Side-chain changes in a minibinder designed against oligoribonuclease

The target was oligoribonuclease, an enzyme that degrades very short RNA fragments to single nucleotides. The site was a largely helical stretch of its surface, which a 66-residue minibinder approached with four strands of a β-sheet. All structures and binding effects described here were computed, and none was measured.

Target sequence: MSKFKSNLVWIDLEMTGLNDDNVIIEIATLITDSKLEILEEGPSIAIHRTTEEMSTMEEWSLKHHTESGLLKRVHESNISLPDAEKLTIQFLSKWVNTGEAPLCGNSVHIDRRFLRKEMPLLEQFLHYHIIDVSSVKQLARRWYPNQKEPQKKREHLALADIRESVEELRWYRDNIFQKATEKNDEDSIS

Starting binder sequence: RRVFLESDRRDPAEVFAEARRLAAEFARRNLSFILMFYADLDGRDPFVSFLFNARRNELRMYPSRQ

Modelled complex:
């Protein structure tokens, strides 16, 4: 059984846009350990919204979510926002205790803003710290401008986007961070 | 303010005709809309959306991938 305190919660949200009147339409989650090994992929939940809430849809979001199939899943969904929150917390509770795990992903300050407004129980379930892969990317660009960045696969599913975020952080760990002493222990075992 | 509309028409000719009729009506009202359809294209069942922008008098279509 993996240690609960060191496990990481990875979340990706899809929204009708990024403004204050925009709303969440999908949540996907997964759990890794501290070494970025995936322990379990969580549910990918399209969330039912009223026509008034959907009217906030921005053009970029409409194009992307129609092309990816998300908008069809939202149209067909019977899962309410509170039920999506409950299902997500139920999944996370298998691997982490309340208040223990940081929120991980790319640009997760945006996701956290939407969680605070629309999924406050989930927002409070997470530790207040974040691990933002976009911040690591910004530092890598400034400190290692000649280093090639990891290639991105262009997936159309939110769960695939989270997997890409985990892979991106692994790339930075393996290629720009100083190696940990654990590797020396592994080599020295007789 | 944009109005969100849904339809379950499935014939491609009817889908595009409905979107154009709505665009003409909404242009006169200076209102924008989003309209969602299922469209039956070659035995596939793709989901499509339309965006009408009244300020630009522009109607765009976004097909889903199957």
């Amino acid at each position: 059984m993996s240690k609960f305190k060191s496990n990481l919660v990875w979340i990706d949200l899809e929204m009708t846009g990024l403004n204050d009147d925009n709303v969440i339409i999908e949540i996907a989650t997964l759990i890794t350990d501290s070494k970025l090994e995936i322990l379990e992929e969580g549910p990918s939940i399209a969330i039912h919204r009223t026509t008034e809430e959907m009217s906030t849809m921005e053009e970029w979001s409409l194009k992307h979510h129609t092309e990816s199939g998300l908008l069809k899943r939202v149209h067909e969904s019977n899962i309410s926002l509170p039920d999506a929150e409950k299902l997500t917390i139920q999944f996370l509770s298998k691997w982490v205790n309340t208040g223990e795990a940081p929120l991980c992903g790319n640009s997760v300050h945006i996701d956290r803003r939407f969680l605070r407004k629309e999924m406050p129980l989930l927002e409070q379930f997470l530790h207040y710290h974040i691990i933002d892969v976009s911040s690591v990317k910004q530092l890598a660009r400034r400190w290692y401008p000649n280093q090639k960045e990891p290639q991105k696969k262009r997936e159309h599913l939110a769960l695939a986007d989270i997997r890409e975020s985990v892979e991106e952080l692994r790339w930075y760990r393996d290629n720009i961070f100083q190696k940990a002493t654990e590797k020396n222990d592994e080599d020295s075992i007789s | 303010r944009r109005v969100f509309l849904e339809s379950d028409r499935r014939d491609p000719a009817e889908v595009f005709a409905e979107a154009r009729r709505l665009a003409a009506e909404f242009a006169r009202r200076n209102l924008s809309f989003i309209l969602m359809f299922y469209a039956d294209l070659d035995g596939r069942d793709p989901f499509v959306s339309f965006l009408f922008n009244a300020r630009r008098n522009e109607l765009r279509m976004y097909p889903s991938r199957q």

The site ran from target Thr51 to Glu76, mixing the nonpolar Met54, Met57, Leu62 and Leu71 with polar and charged residues such as Glu59, Thr66, Lys72 and His75. Each variant was made from, and compared with, the best design at that point, here called the working design.

The first variant, M36N + P63T, replaced binder Met36, which packed against target Leu71 and His75, and binder Pro63, which only grazed target Thr66 and Glu67. The predicted interaction was greatly weakened, and the starting design was retained. No reliable binding mode emerged. An amide may have been poorly suited to lie beside target Leu71, although the two mutations could not be separated.

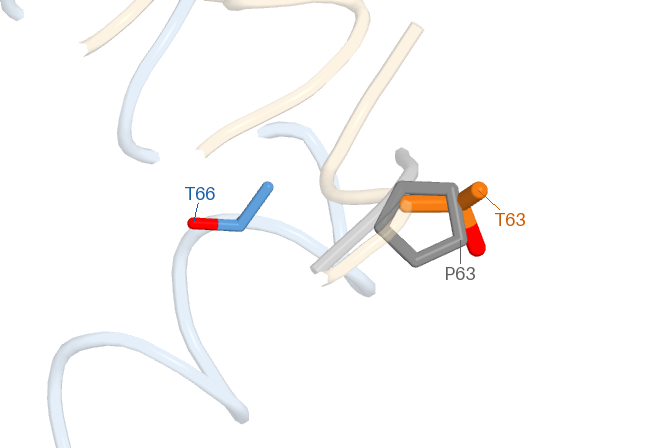
P63T near target Thr66, overlaid on the earlier pose, with the old side chain in gray, the new one in orange and the target in blue. Dashes in these pictures mark polar contacts in a single prediction; the text follows the consensus of the predictions, so the two can differ.

R2P + E6R altered the binder's first strand, where Arg2 hydrogen-bonded to the backbone of target Met57 and Glu6 lay against target His75. The change was predicted to hurt binding severely and was discarded. The model could not place this variant with confidence. Proline lacks a backbone NH and may have distorted the strand, while the charge reversal could also have contributed.

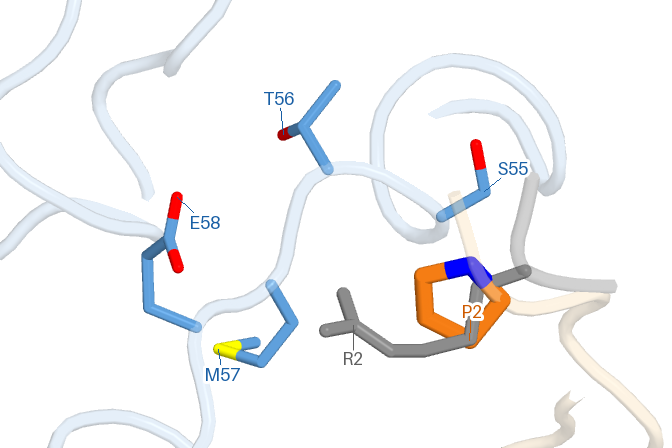
R2P overlaid on the earlier pose, with target Ser55, Thr56, Met57 and Glu58.

In F50Y + R60M, binder Phe50 had made only marginal contact with target Leu62, whereas binder Arg60 had formed a salt bridge with target Glu59. The computed effect was a large reduction in binding, so neither mutation was kept. The binder's position became uncertain. Methionine cannot pair with a carboxylate, making loss of the salt bridge a plausible but unisolated cause.

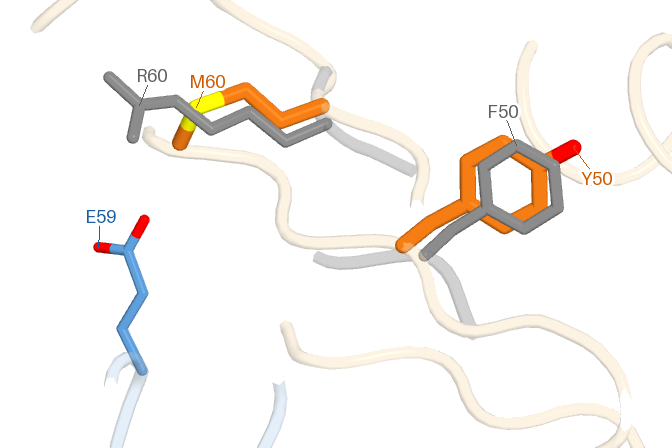
R60M and F50Y overlaid on the earlier pose, with target Glu59.

P63V acted alone on the fourth-strand binder proline that brushed target Thr66 and Glu67. Once it was made, the predicted interaction was greatly strengthened, and this variant became the working design. Valine touched the same residues just as lightly, while binder Leu51 gained contact with target Leu62 and binder Phe4 lost contact with target Ser55. The benefit was probably structural, since valine favors β-strands and restores a backbone NH. Threonine shares these properties, which casts suspicion on M36N in the first variant.

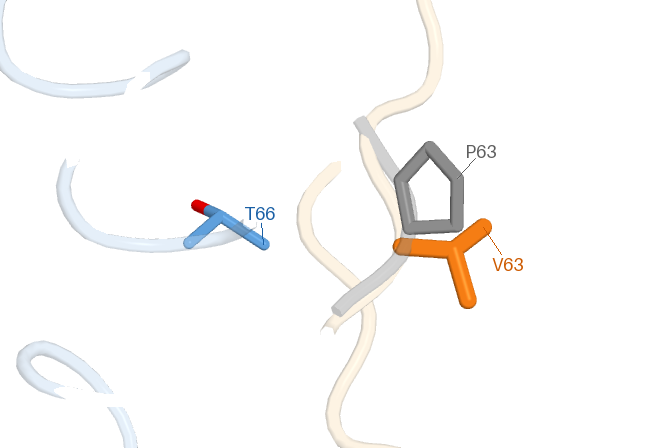
P63V beside target Thr66.

R1L + R2S + Y62F replaced three binder residues. Arg1 had formed a salt bridge with target Asp21 and a hydrogen bond with Ser55, Arg2 had bonded to the target backbone at Ser55 and Met57, and Tyr62 had packed on target Leu62, Lys63 and Thr66. In this variant the modelled interaction was much weaker, and the working design stood. No dependable pose was found. Two positive charges and a hydroxyl were removed together, so the loss could not be assigned to one position.

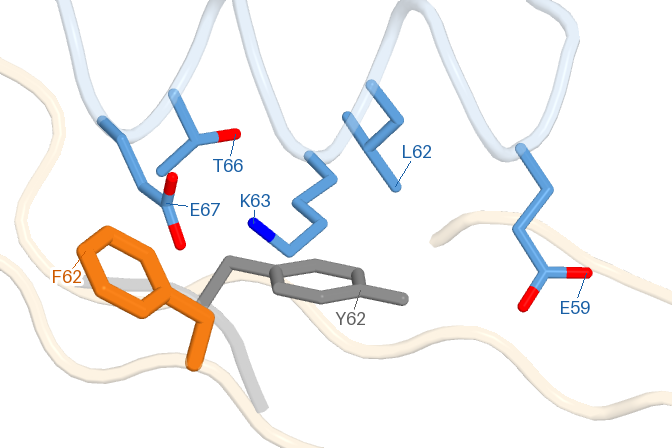
Y62F overlaid on the earlier pose, with target Glu59, Leu62, Lys63, Thr66 and Glu67.

R2E + M36Q + F47L again replaced binder Arg2, with its bonds to the target backbone, and binder Met36, which lay on target Leu71 and His75. It also replaced binder Phe47, which covered target Leu71, Lys72 and His75. The combination was expected to hurt binding badly and was set aside. The complex could not be modelled reliably. Leucine offers less flat surface than phenylalanine, and the new glutamate may have been unwelcome near the target's acidic residues.

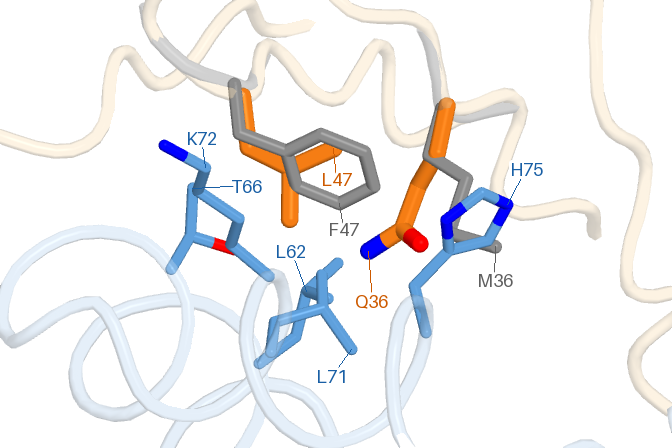
F47L and M36Q overlaid on the earlier pose, with target Leu62, Thr66, Leu71, Lys72 and His75.

F37S + A54P changed a strand residue and a loop residue of the binder, neither in steady contact with the target. Its predicted effect was a clear boost to binding, and both mutations entered the working design. The new residues also stayed off the interface. Binder Phe4 regained target Ser55 and binder Ser49 packed on target Thr66, while binder Leu51 lost target Leu62 and binder Arg56 lost a salt bridge to target Glu59. These exchanges did not obviously explain the gain, which may have come from a stiffer loop or a resettled sheet.

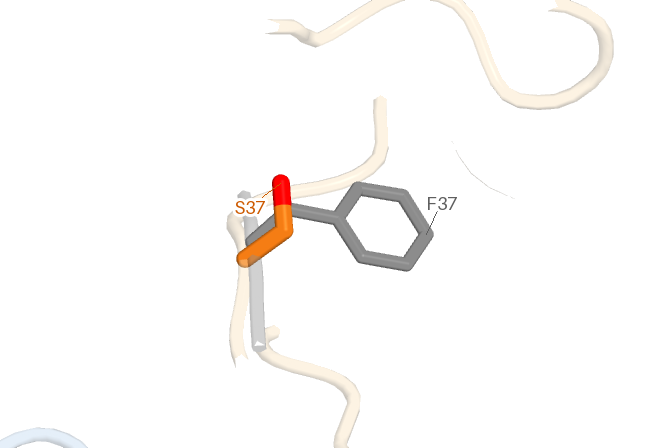
F37S, with no target residue close enough to be drawn.

I34V + Y38Q + S64L replaced binder Ile34, which packed on target Met57 and Leu62, and binder Tyr38, which lay on target Lys72 and His75 and hydrogen-bonded to Glu76. Binder Ser64 had only skimmed target Thr66 and Glu67. With these mutations the computed interaction was severely undermined, and none was carried forward. No convincing pose remained. Shortening the isoleucine and removing the ring may have thinned the packing in two places at once.

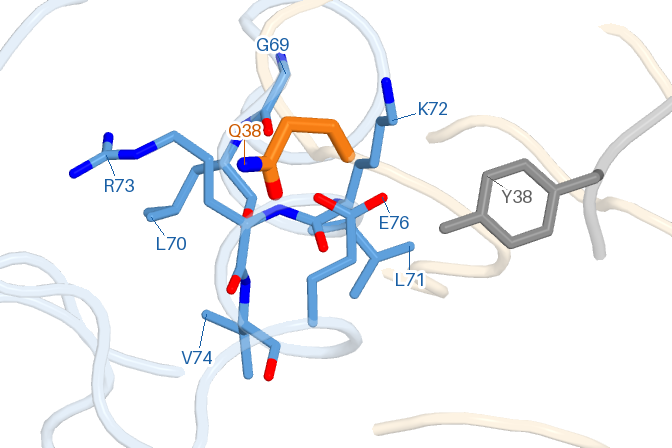
Y38Q overlaid on the earlier pose, with target residues including Leu71, Lys72 and Glu76.

N30G + M36L paired a change at binder Asn30, a loop residue without steady target contact, with another substitution of the methionine on target Leu71 and His75. The predicted interaction was far weaker, leaving the working design unchanged. The binder could not be positioned confidently. Leucine is nonpolar like methionine, but its branch may have fitted poorly, or the glycine may have loosened the loop.

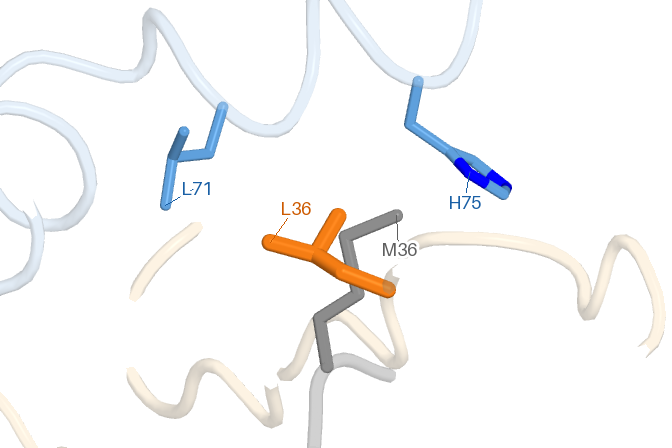
M36L with target Leu71 and His75.

L31R placed a charge at a binder loop position that had no lasting contact with the target. The change was predicted to be roughly neutral for binding and was not adopted. The arginine likewise stayed clear of the target, and a new contact between binder Glu6 and target Thr51 brought no evident advantage. The position probably lay too far from the interface to matter.

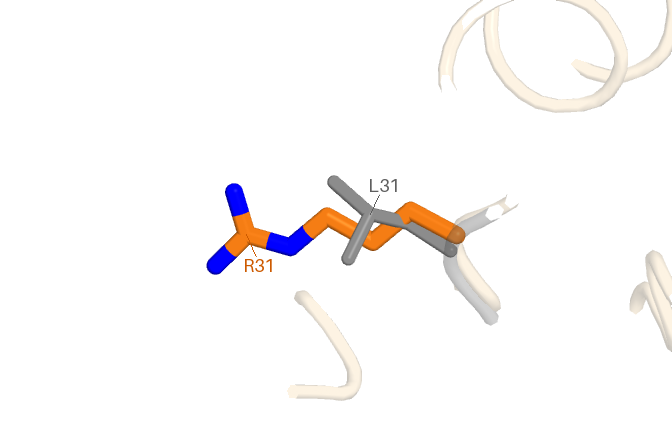
L31R, with no target residue near enough to be shown.

Y38W + F47E replaced two binder rings: Tyr38, on target Lys72, His75 and Glu76, and Phe47, on target Leu71, Lys72 and His75. The pair sharply reduced predicted binding and was rejected. The binder shifted, leaving the tryptophan in slight contact with target His75 and the glutamate in slight contact with target Thr66. A carboxylate was probably a poor cover for target Leu71, and the larger ring may not have fitted where tyrosine had.

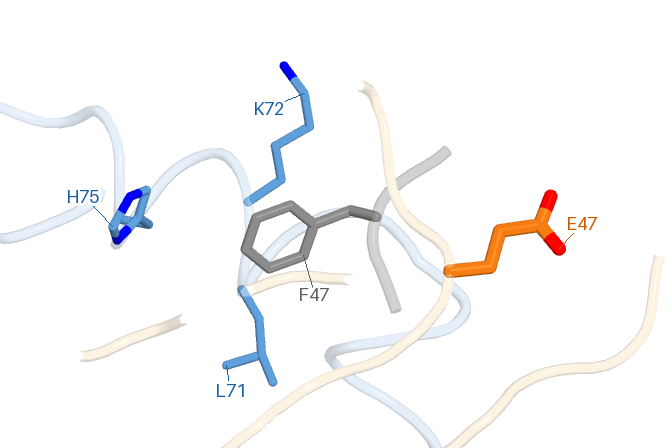
F47E with target Leu71, Lys72 and His75.

Y62Q altered only binder Tyr62, which hydrogen-bonded to target Glu59 and packed on Leu62, Lys63 and Thr66. Once it was made, the modelled interaction was greatly undermined, and the tyrosine was retained. No trustworthy pose was obtained. Glutamine can donate a hydrogen bond, but it presumably could not reproduce the reach and broad packing surface of the phenol ring.

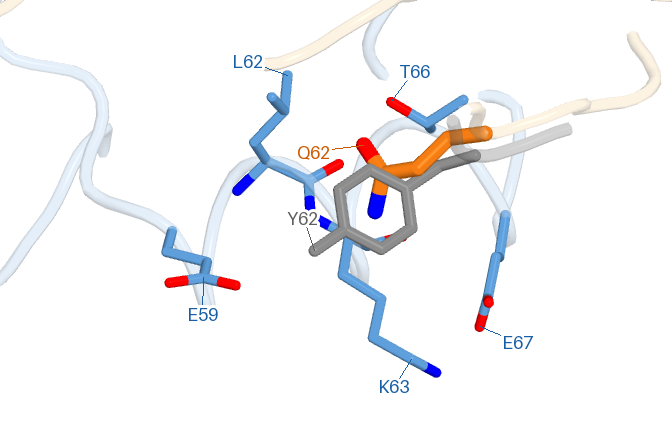
Y62Q overlaid on the earlier pose, with target Glu59, Leu62, Lys63, Thr66 and Glu67.

R2Q + Y38R + Y62E replaced binder Arg2, bonded to the backbone of target Met57, and the binder tyrosines that packed across the site and bonded to target Glu76 and Glu59, respectively. The predicted interaction was much weakened, and the variant was dropped. Binder Gln2 still bonded to the target backbone, at Ser55 and Met57. Binder Arg38 formed a salt bridge with target Glu76 but sat near the like-charged Lys72. Binder Glu62 kept target Lys63 and Thr66, lost Glu59 and Leu62, and approached the like-charged Glu67. On this mixed surface, repulsion and lost ring packing probably outweighed the new salt bridge.

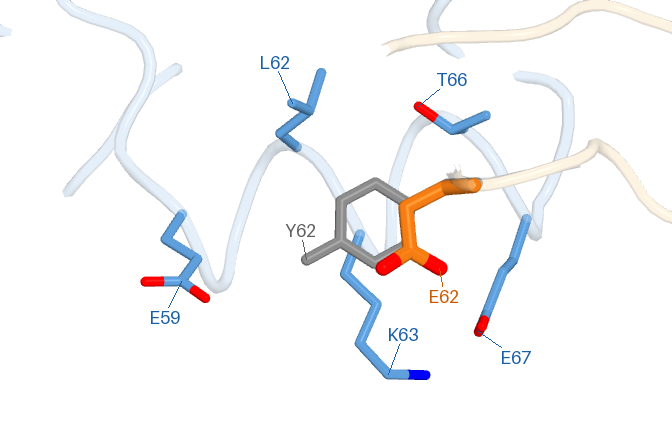
Y62E with target Glu59, Leu62, Lys63, Thr66 and Glu67.

V3A + Y38F shortened binder Val3, which had no steady target contact, and removed the hydroxyl from binder Tyr38, which bonded to target Glu76 and packed on Lys72 and His75. The change was computed to hurt binding considerably and was not kept. The phenylalanine held no steady contact. Binder Ile34, Met36 and Arg65 also lost their packing on target Met57, His75 and Glu67, respectively. The hydroxyl may have anchored the ring, although alanine could also have weakened the first strand.

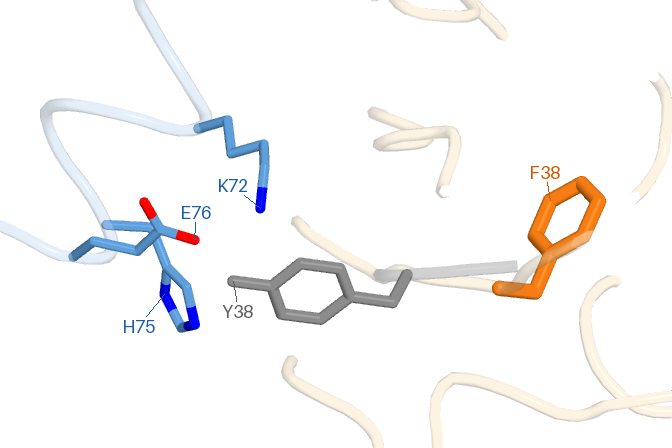
Y38F with target Lys72, His75 and Glu76.

F4D replaced the binder phenylalanine that packed on target Thr51, Met54 and Ser55. Its effect was a large fall in predicted binding, so Phe4 stayed. Aspartate still touched target Thr51 and Ser55 but no longer reached Met54, and binder Met36 lost target His75. A short, charged side chain was probably unable to replace the nonpolar contact with the target methionine.

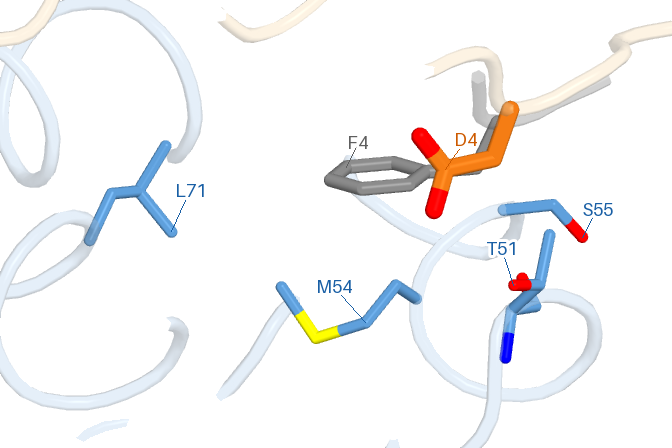
F4D with target Thr51, Met54, Ser55 and Leu71.

P12G + M36S + D40R changed binder Pro12, in the helix, and binder Asp40, in a loop, neither in steady contact with the target, along with binder Met36 on target Leu71 and His75. With these mutations the predicted interaction was clearly strengthened, and all three joined the working design. Binder Ser36 only grazed target Leu71, while Gly12 and Arg40 made no steady contact, so the contacts did not explain the gain. The methionine was evidently dispensable in this setting. Serine may have fitted where asparagine, glutamine and leucine did not, but none of these was tested alone.

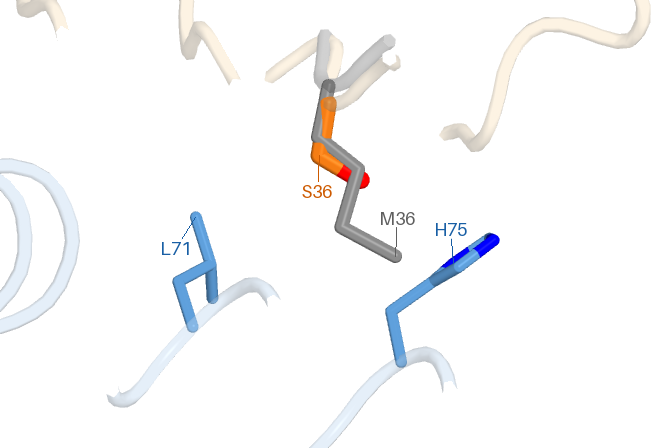
M36S with target Leu71 and His75.

E6D + F50P shortened binder Glu6, which packed on target Thr51 and His75, and replaced binder Phe50, which lightly touched target Leu62. In this variant the computed interaction was greatly weakened, and the working design was retained. No reliable complex was predicted. Proline within the third strand probably disrupted the sheet, although the shorter reach of aspartate may also have mattered.

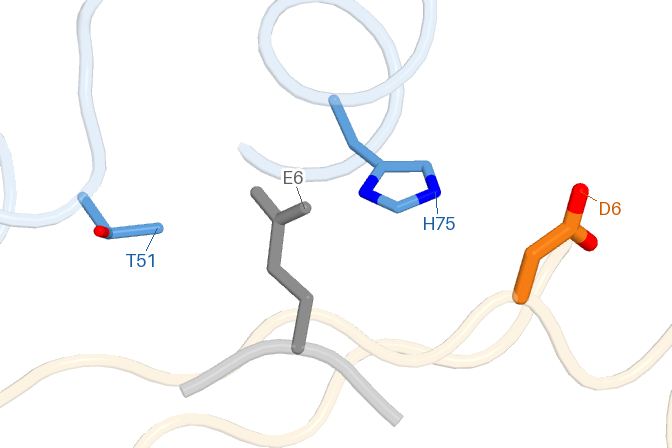
E6D overlaid on the earlier pose, with target Thr51 and His75.

The best design overall thus carried P12G + M36S + F37S + D40R + A54P + P63V. It was predicted to bind far better than the starting design, with a confidently modelled interface.

Final binder sequence: RRVFLESDRRDGAEVFAEARRLAAEFARRNLSFILSSYARLDGRDPFVSFLFNPRRNELRMYVSRQ

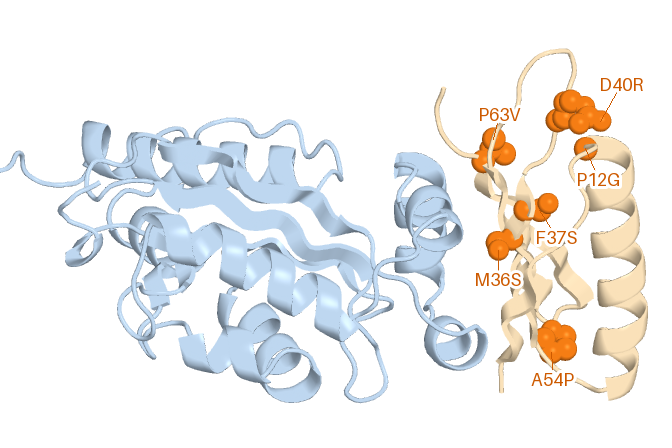
The final complex, with the target in pale blue, the binder in pale orange and the side chains that differ from the start as orange spheres.

The predictions favored a sheet presenting aromatic side chains along the target's helices. Single mutations gave the firmest support to binder Phe4, on target Met54, and binder Tyr62, which covered target Leu62, Lys63 and Thr66 while bonding to Glu59. Combined mutations also pointed to binder Tyr38, with its hydroxyl on target Glu76, and binder Phe47, over target Leu71, Lys72 and His75. Around these rings, the favored design kept the nonpolar Ile34 on target Met57 and Leu62, Arg2 bonded to the backbone of target Met57, and Ser49 bonded to target Thr66. Binder Arg60 and Arg65 supplied positive partners for target Glu59 and Glu67.

The predictions disfavored exchanging the rings for polar or charged side chains, placing a charge beside a like charge on the target, and introducing proline into the binder's strands. They favored a strand-forming valine at binder position 63 and accepted a small serine at position 36. The predicted gains came from residues that ended up touching the target lightly or not at all, suggesting that this site is best served by keeping the aromatic contacts and refining the scaffold that holds them.